The target is a TetR regulatory protein from Acidobacteriota, and the sequence shown may be a single domain of it.

Target sequence: MAESACEAIDPRVKRTRDLLQQALGKLLESTEFEKISVQDITDEATVNRATFYAHYPDKFALFECMVASKFNQLLEDRGVTFNGTCASALHHIALGVCDYLAQMPGVECERQRQMEPHLESAVITVVRHMILDGVRQHPPPSGDSPEVIASIISWAIFGAAKEWVRTPDRVASEEIAATVVRLIGPILGT

Starting minibinder, 63 residues: MNPYDVFNEMFEAAENGEDPAAAFDKMSDKLDELEEEVEEEDLVEYFEISDLLLGEFYRYFLQ

Predicted complex (target, then binder):
Amino acid sequence: MAESACEAIDPRVKRTRDLLQQALGKLLESTEFEKISVQDITDEATVNRATFYAHYPDKFALFECMVASKFNQLLEDRGVTFNGTCASALHHIALGVCDYLAQMPGVECERQRQMEPHLESAVITVVRHMILDGVRQHPPPSGDSPEVIASIISWAIFGAAKEWVRTPDRVASEEIAATVVRLIGPILGT
Amino acid sequence: MNPYDVFNEMFEAAENGEDPAAAFDKMSDKLDELEEEVEEEDLVEYFEISDLLLGEFYRYFLQ
């Protein structure tokens, strides 16, 4: 099917997906992700189980879409956009990743092992697409592939934020974001 | 009886002409009944298996 699992054009599809995402978000406040069944989610959302599978292949796909939606909203609320050249925008993206990871329940705990690769995938995908769109509009003079640039930058930002969030007595997120941008900015010729 | 036996039973029923939506609902109900007999230490694995099997059934017959 051409429509992505995370994006919906039909208002009824969007409403149902929003209900499922809200249900999972609520359950995560009190229950470890690995212990949440599809039945738990559909009960919370007040939809039948078949409806879940009409929208998502599994709870991991639902989780990835929920994370992407919440992270995009965080960036949108902060007015973050990327035009391919602005170091300030990169800083705000890096800061947004740090802040989002810091507020995620159990991100510092290995008991959420099922959740971690899906959280990683969702956040990196949002960042990569944002960087890619900006780089395509203003390609660096090096001629390097926009796809490779976006991949390198998104992984670097996420990796630094992941390590930072797990560091005891960590520096302020503004400090690590500034460090990351200083180190990766040259990739864009800034 | 285990979740794979339930899956195979309902899969065969749907292939032999039972309404796939009805078979899905029966499978869901049977898996909920089996859950009551699962030891607490096994519930995480049970949910992983039952969710996977329901998803596979849905994709094959209902998607």
């Amino acid at each position: 099917m051409a429509e992505s699992a995370c994006e919906a054009i039909d208002p009824r599809v969007k409403r149902t997906r929003d209900l499922l995402q809200q249900a999972l978000g609520k359950l995560l406040e009190s229950t470890e992700f690995e212990k949440i069944s599809v039945q738990d989610i559909t009960d919370e959302a007040t939809v039948n189980r078949a409806t879940f599978y009409a929208h998502y292949p599994d709870k991991f796909a639902l989780f990835e879409c929920m994370v992407a939606s919440k992270f995009n909203q965080l960036l949108e609320d902060r007015g973050v956009t990327f035009n391919g050249t602005c170091a300030s925008a990169l800083h705000h993206i890096a800061l947004g990743v740090c802040d989002y990871l810091a507020q995620m329940p159990g991100v510092e705990c290995e008991r959420q092992r099922q959740m971690e690769p899906h959280l990683e995938s969702a956040v990196i995908t949002v960042v990569r697409h944002m960087i890619l769109d900006g780089v395509r509009q203003h390609p660096p003079p090096s001629g390097d592939s926009p796809e490779v640039i976006a991949s390198i930058i998104s992984w670097a930002i996420f990796g630094a934020a992941k390590e930072w969030v797990r560091t005891p007595d960590r520096v302020a997120s503004e400090e690590i974001a500034a460090t990351v941008v200083r180190l990766i900015g040259p990739i864009l010729g800034t | 009886m285990n979740p794979y036996d339930v899956f195979n039973e309902m899969f065969e029923a749907a292939e032999n002409g039972e309404d796939p939506a009805a078979a899905f609902d029966k499978m869901s109900d049977k898996l909920d009944e089996l859950e009551e007999e699962v030891e607490e230490e096994d519930l995480v694995e049970y949910f992983e298996i039952s969710d996977l099997l329901l998803g596979e059934f849905y994709r094959y017959f209902l998607q």

The site is mostly helical, spanning target Glu34 to Gln39 and Arg49 to Pro57, plus Gln114. The binder meets it with its second and third helices. All structures and changes in binding described here are computed, not measured.

## Variant 1: positions 51, 55 and 59

The predicted outcome of p.Asp51Leu, p.Gly55Tyr and p.Arg59Met is a large loss of binding. In the starting design, binder Asp51 rests against target Val38 and hydrogen-bonds to its backbone, while its own backbone bonds to target Tyr53. Binder Gly55 grazes that tyrosine, and binder Arg59 bonds to the backbone of target Pro57. The variant removes two polar side chains and adds a bulky ring, and it has no reliable pose. The three effects cannot be separated here.

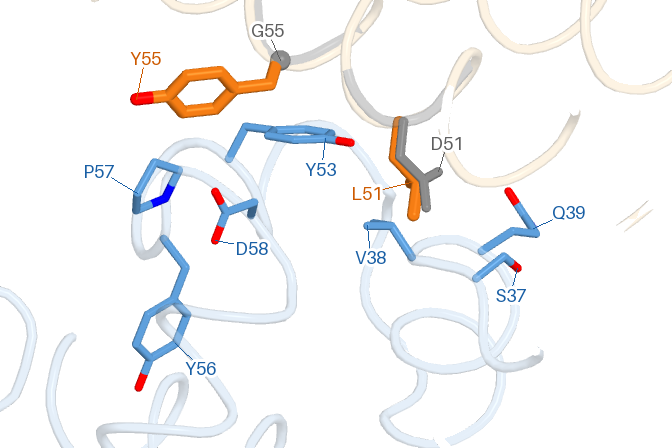
p.Asp51Leu and p.Gly55Tyr overlaid on the earlier pose near target Val38, Tyr53 and Pro57, with old side chains gray, new ones orange and target residues blue. Throughout, dashed lines are the polar contacts of just the one model drawn; the discussion ignores those that don't recur across predictions.

## Variant 2: position 51

Alone, p.Asp51Leu is predicted to weaken binding severely, and again no dependable pose emerges. Leucine is close to aspartate in size, but its side chain cannot accept a hydrogen bond. The backbone of target Val38 probably needs a polar partner here, and hydrophobic contact does not make up for it.

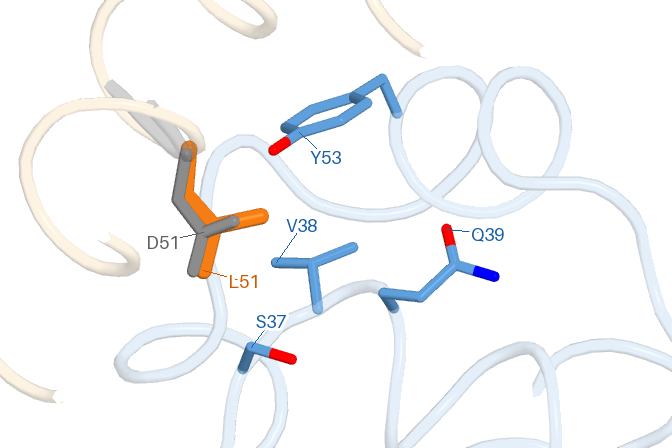
p.Asp51Leu overlaid on the earlier pose, beside target Ser37, Val38, Gln39 and Tyr53.

## Variant 3: positions 24, 47 and 54

For p.Phe24Asn, p.Phe47Gly and p.Leu54Lys, the computed verdict is highly detrimental. In the current lead, binder Phe24 and Leu54 both lie against target Arg49 and Tyr53, with Phe24 also covering target Ala50. Binder Phe47 touches target Ser37. The variant cannot be placed with confidence, plausibly because it strips away nonpolar surface and brings a positive charge near Arg49.

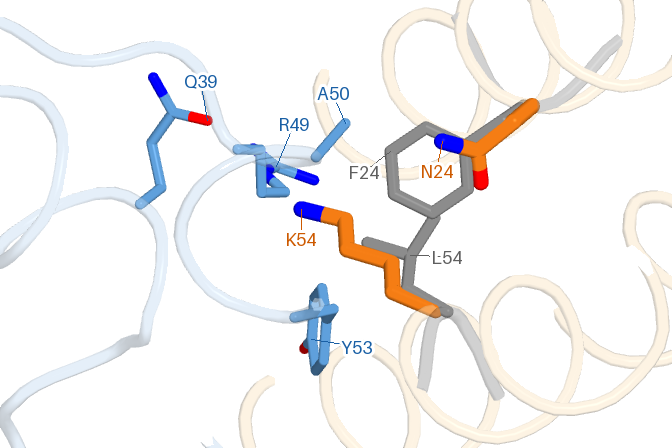
p.Phe24Asn and p.Leu54Lys overlaid on the earlier pose, near target Arg49, Ala50 and Tyr53.

## Variant 4: position 58

With p.Tyr58Leu on the binder, predicted binding falls far below that of the current lead. Binder Tyr58 covers target Ala50, Tyr53 and Ala54, whereas the leucine variant finds no convincing pose. Alanines leave room for a broad ring to lie close to a helix, and a shorter, branched side chain may fail to span that patch.

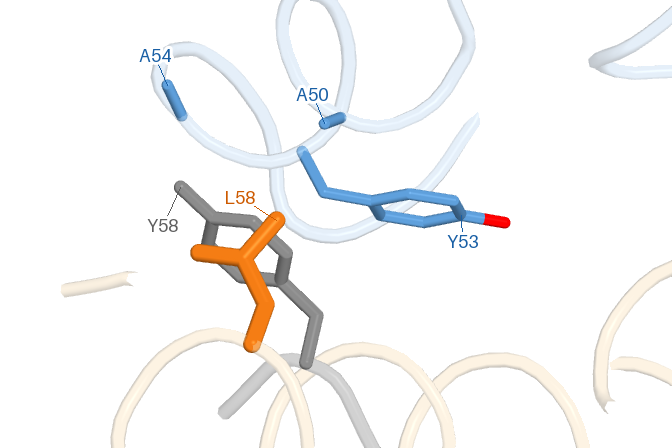
p.Tyr58Leu beside target Ala50, Tyr53 and Ala54.

## Variant 5: position 54

Due to p.Leu54Tyr, the modelled interaction is undermined. The new ring keeps contact with target Tyr53 but trades Arg49 for Ala50, and the pose shifts. Target Arg49 loses its salt bridge to binder Asp32, its hydrogen bond to Ser28 and its contact with Phe24. It meets binder Phe47 and bonds to Ser50 instead, while Phe24 reaches target Ala54. Tyrosine seems too large for the original fit, and the new contacts apparently do not compensate.

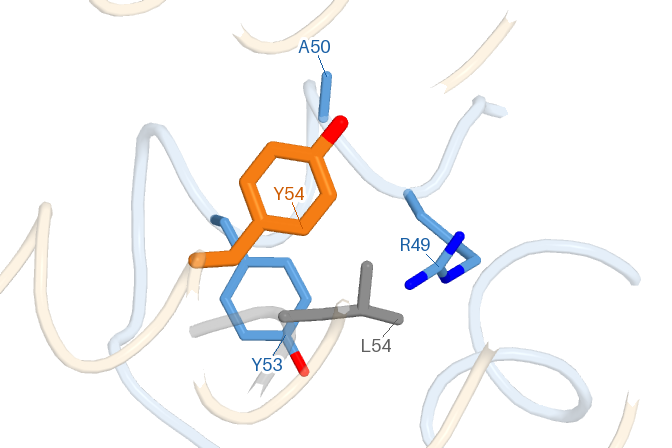
p.Leu54Tyr beside target Arg49, Ala50 and Tyr53.

## Variant 6: positions 47, 48 and 51

The expected outcome of p.Phe47Leu, p.Glu48Gln and p.Asp51Tyr is a steep drop in binding, with no trustworthy pose. The mutations shrink the side chain at target Ser37, neutralize the hydrogen-bond partner of target Gln114 and put a large ring at target Val38. Losing binder Asp51 could suffice, as in variant 2, but the other changes may contribute.

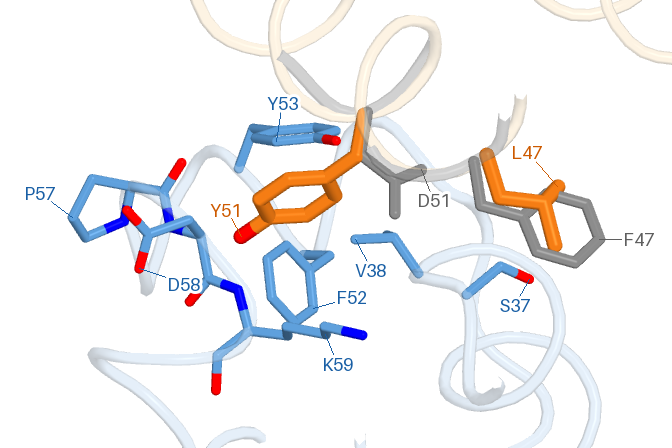
p.Asp51Tyr and p.Phe47Leu overlaid on the earlier pose, near target Ser37, Val38 and Tyr53.

## Variant 7: position 56

In the prediction, p.Glu56Arg strengthens binding, and this variant becomes the current lead. Neither side chain at this third-helix position touches the target consistently, and the hydrogen bond from binder Ser28 to target Arg49 disappears. The contacts do not explain the gain. One possibility is that reversing a charge improves the electrostatic balance of this very acidic binder.

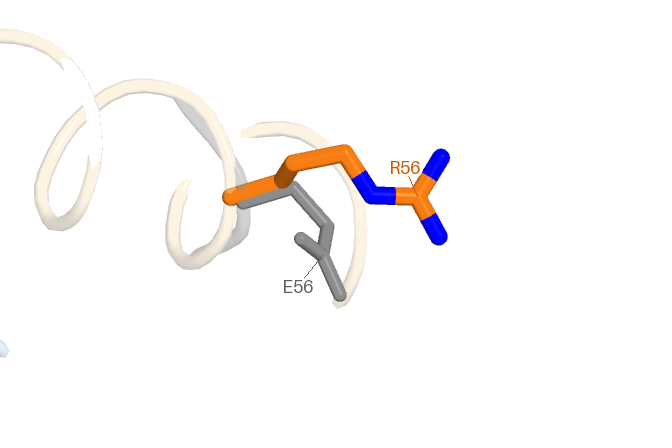
p.Glu56Arg, with no target residue close enough to be drawn.

## Variant 8: positions 8, 42 and 59

For p.Asn8Asp, p.Asp42Asn and p.Arg59Gln, the computed verdict is beneficial, and all three join p.Glu56Arg in the current lead. Position 8 lies in the binder's first helix and the others in its third. None holds a stable target contact before or after, since binder Arg59 no longer has its original bond to target Pro57. The source of the gain is unclear.

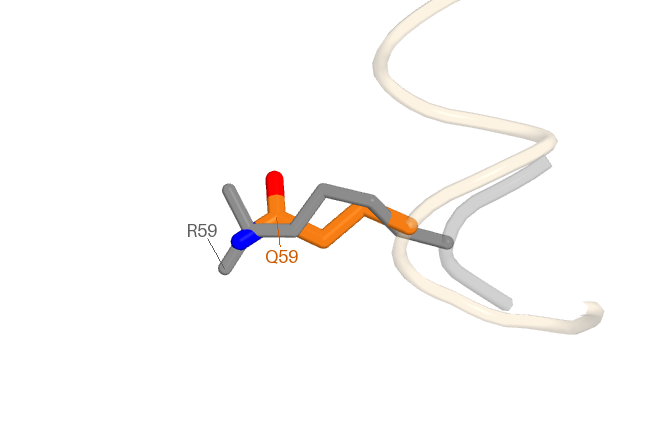
p.Arg59Gln, with no target residue near enough to appear.

## Variant 9: positions 32 and 58

With p.Asp32Ser and p.Tyr58Ala on the binder, predicted binding is sharply down against the current lead, and the pose is unresolved. Serine cannot replace the salt bridge to target Arg49, and alanine offers only a methyl group to target Ala50, Tyr53 and Ala54. Variant 4 suggests that losing the ring could be enough, so the value of the salt bridge stays uncertain.

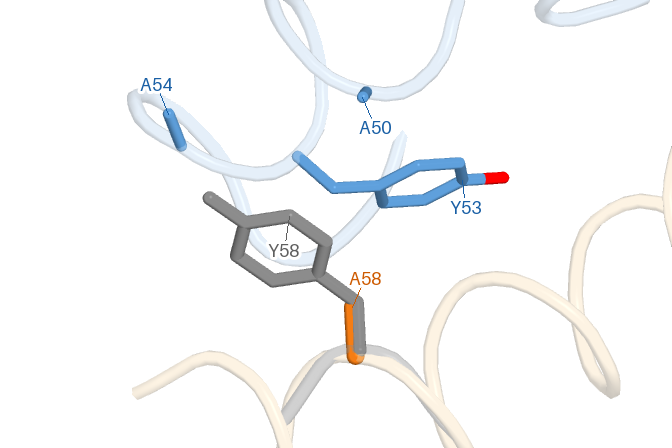
p.Tyr58Ala overlaid on the earlier pose, beside target Ala50, Tyr53 and Ala54.

## Variant 10: positions 24, 32 and 58

Due to p.Phe24Val, p.Asp32Asn and p.Tyr58Arg, the modelled interaction is badly undermined, leaving no credible pose. Both binder rings over target Ala50 and Tyr53 are gone, replaced by a short side chain and a flexible, charged one. Asparagine also lacks the charge that pairs with target Arg49. Any of these could contribute.

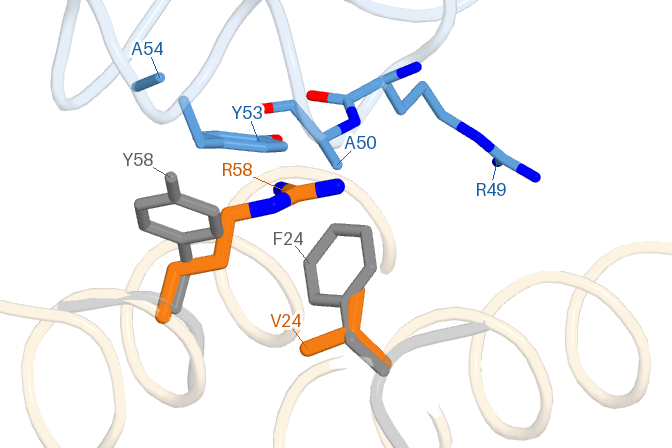
p.Phe24Val and p.Tyr58Arg overlaid on the earlier pose, near target Arg49, Ala50, Tyr53 and Ala54.

## Variant 11: positions 24 and 48

The predicted outcome of p.Phe24Asn and p.Glu48Ile is a major loss of binding. Small, polar asparagine is unlikely to cover target Arg49, Ala50 and Tyr53 as phenylalanine does, and isoleucine's side chain cannot hydrogen-bond to target Gln114. With no reliable pose and two simultaneous changes, their shares are unknown.

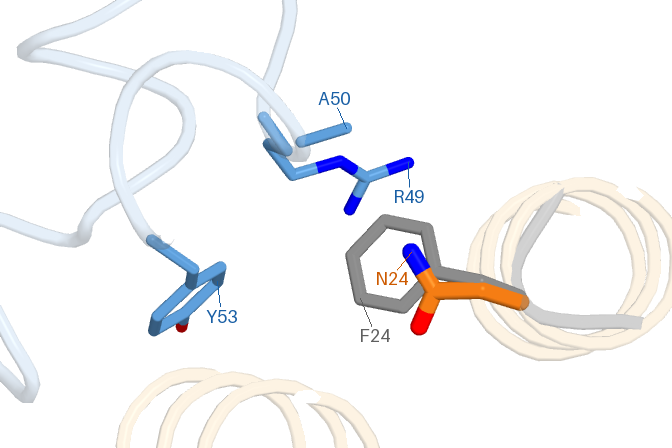
p.Phe24Asn overlaid on the earlier pose, beside target Arg49, Ala50 and Tyr53.

## Variant 12: positions 48 and 51

Together, p.Glu48Asn and p.Asp51Leu are expected to weaken binding greatly. The binder adopts a different pose, in which Asn48 only brushes target Met1 and Leu51 has no lasting contact. The bonds from these positions to target Gln114, Val38 and Tyr53 are lost, consistent with binder Asp51 helping to locate the third helix.

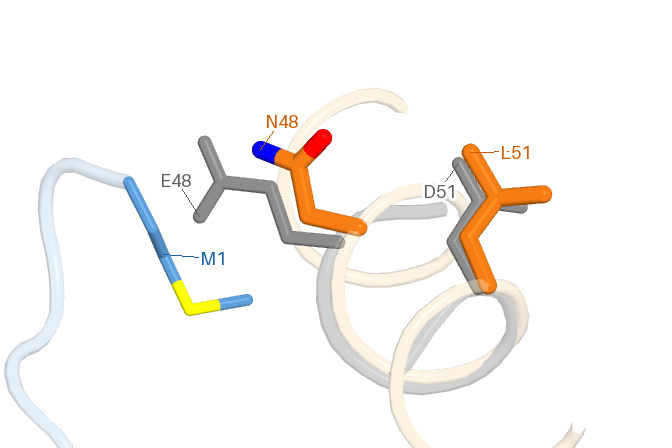
p.Asp51Leu and p.Glu48Asn, with the earlier binder overlaid on the new pose and target Met1 drawn.

## Variant 13: positions 24, 48 and 54

For p.Phe24Leu, p.Glu48Ser and p.Leu54Glu, the computed verdict is strongly detrimental, and no pose is well supported. Leucine offers less surface than the ring it replaces, and serine may be too short to reach target Gln114. Glutamate could in principle pair with target Arg49, but it also puts a charge where binder Leu54 lies against target Tyr53.

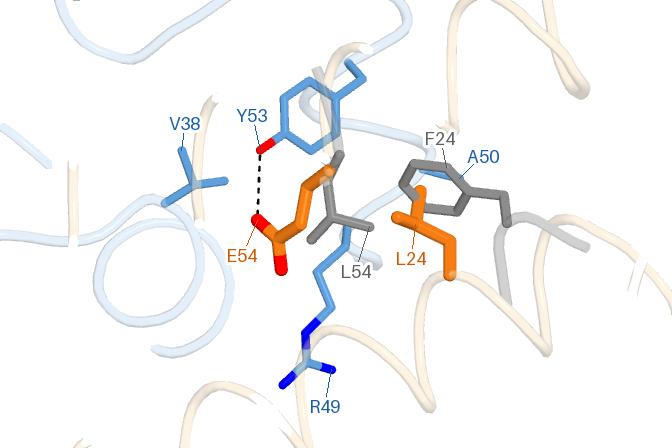
p.Leu54Glu and p.Phe24Leu near target Val38, Arg49, Ala50 and Tyr53.

## Variant 14: positions 46 and 47

With p.Tyr46Phe and p.Phe47Arg on the binder, predicted binding is up against the current lead, and both are carried forward. Position 46 has no persistent target contact in either form. Binder Arg47 rests against target Ser37 as the phenylalanine does, so this contact needs no ring. A long, polar side chain may suit the serine, but no new bond explains the gain, and neither mutation can be credited alone.

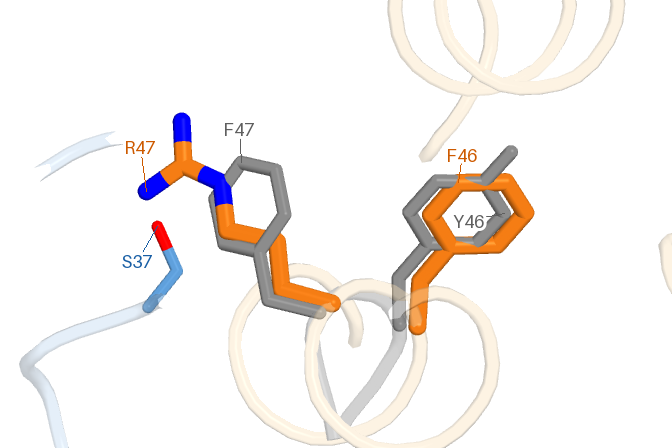
p.Phe47Arg and p.Tyr46Phe, with target Ser37.

## Variant 15: positions 24, 44 and 58

Due to p.Phe24Ile, p.Val44Ile and p.Tyr58Phe, the modelled interaction is heavily undermined and the pose becomes uncertain. In the current lead, binder Val44 only skims target Glu34 and Lys35. Position 58 keeps its ring but loses its hydroxyl, while position 24 loses its ring over target Arg49, Ala50 and Tyr53. Every replacement is hydrophobic, which suggests that shape or the hydroxyl matters too.

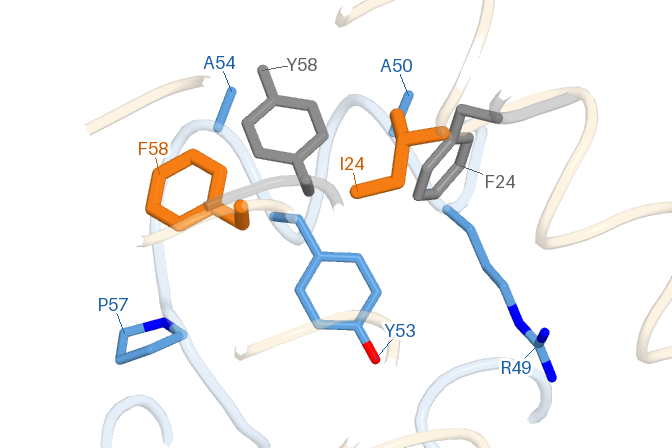
p.Tyr58Phe and p.Phe24Ile near target Arg49, Ala50, Tyr53, Ala54 and Pro57.

## The resulting design

The best design is variant 14, carrying p.Asn8Asp, p.Asp42Asn, p.Tyr46Phe, p.Phe47Arg, p.Glu56Arg and p.Arg59Gln. It is predicted to bind far better than the start, with a confidently modelled interface.

Final sequence: MNPYDVFDEMFEAAENGEDPAAAFDKMSDKLDELEEEVEEENLVEFREISDLLLGRFYQYFLQ

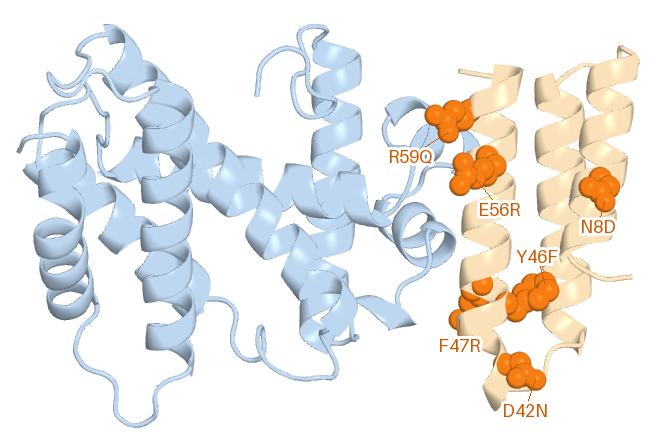
The final complex, with the target pale blue, the binder pale orange and side chains that differ from the start as orange spheres.

## What the target wants

The predictions favor a nonpolar cluster of binder Phe24, Leu54 and Tyr58 over target Arg49, Ala50, Tyr53 and Ala54, together with binder Asp51 bonded to the backbone of target Val38. Single mutations support the aspartate at 51, the moderate size of leucine at 54 and the large ring at 58. Every variant replacing Phe24 fares much worse, though each carries other mutations.

The same caveat applies to keeping binder Asp32 paired with target Arg49, and binder Glu48 bonded to target Gln114. Binder position 47 accepts arginine against target Ser37. The other retained mutations lie outside the steady contacts, so surface positions are worth exploring.

The predictions argue against hydrophobic replacements for binder Asp51, a bulkier residue at 54 and a smaller one at 58. More tentatively, they disfavor adding charge to the nonpolar cluster or giving up the ring at 24.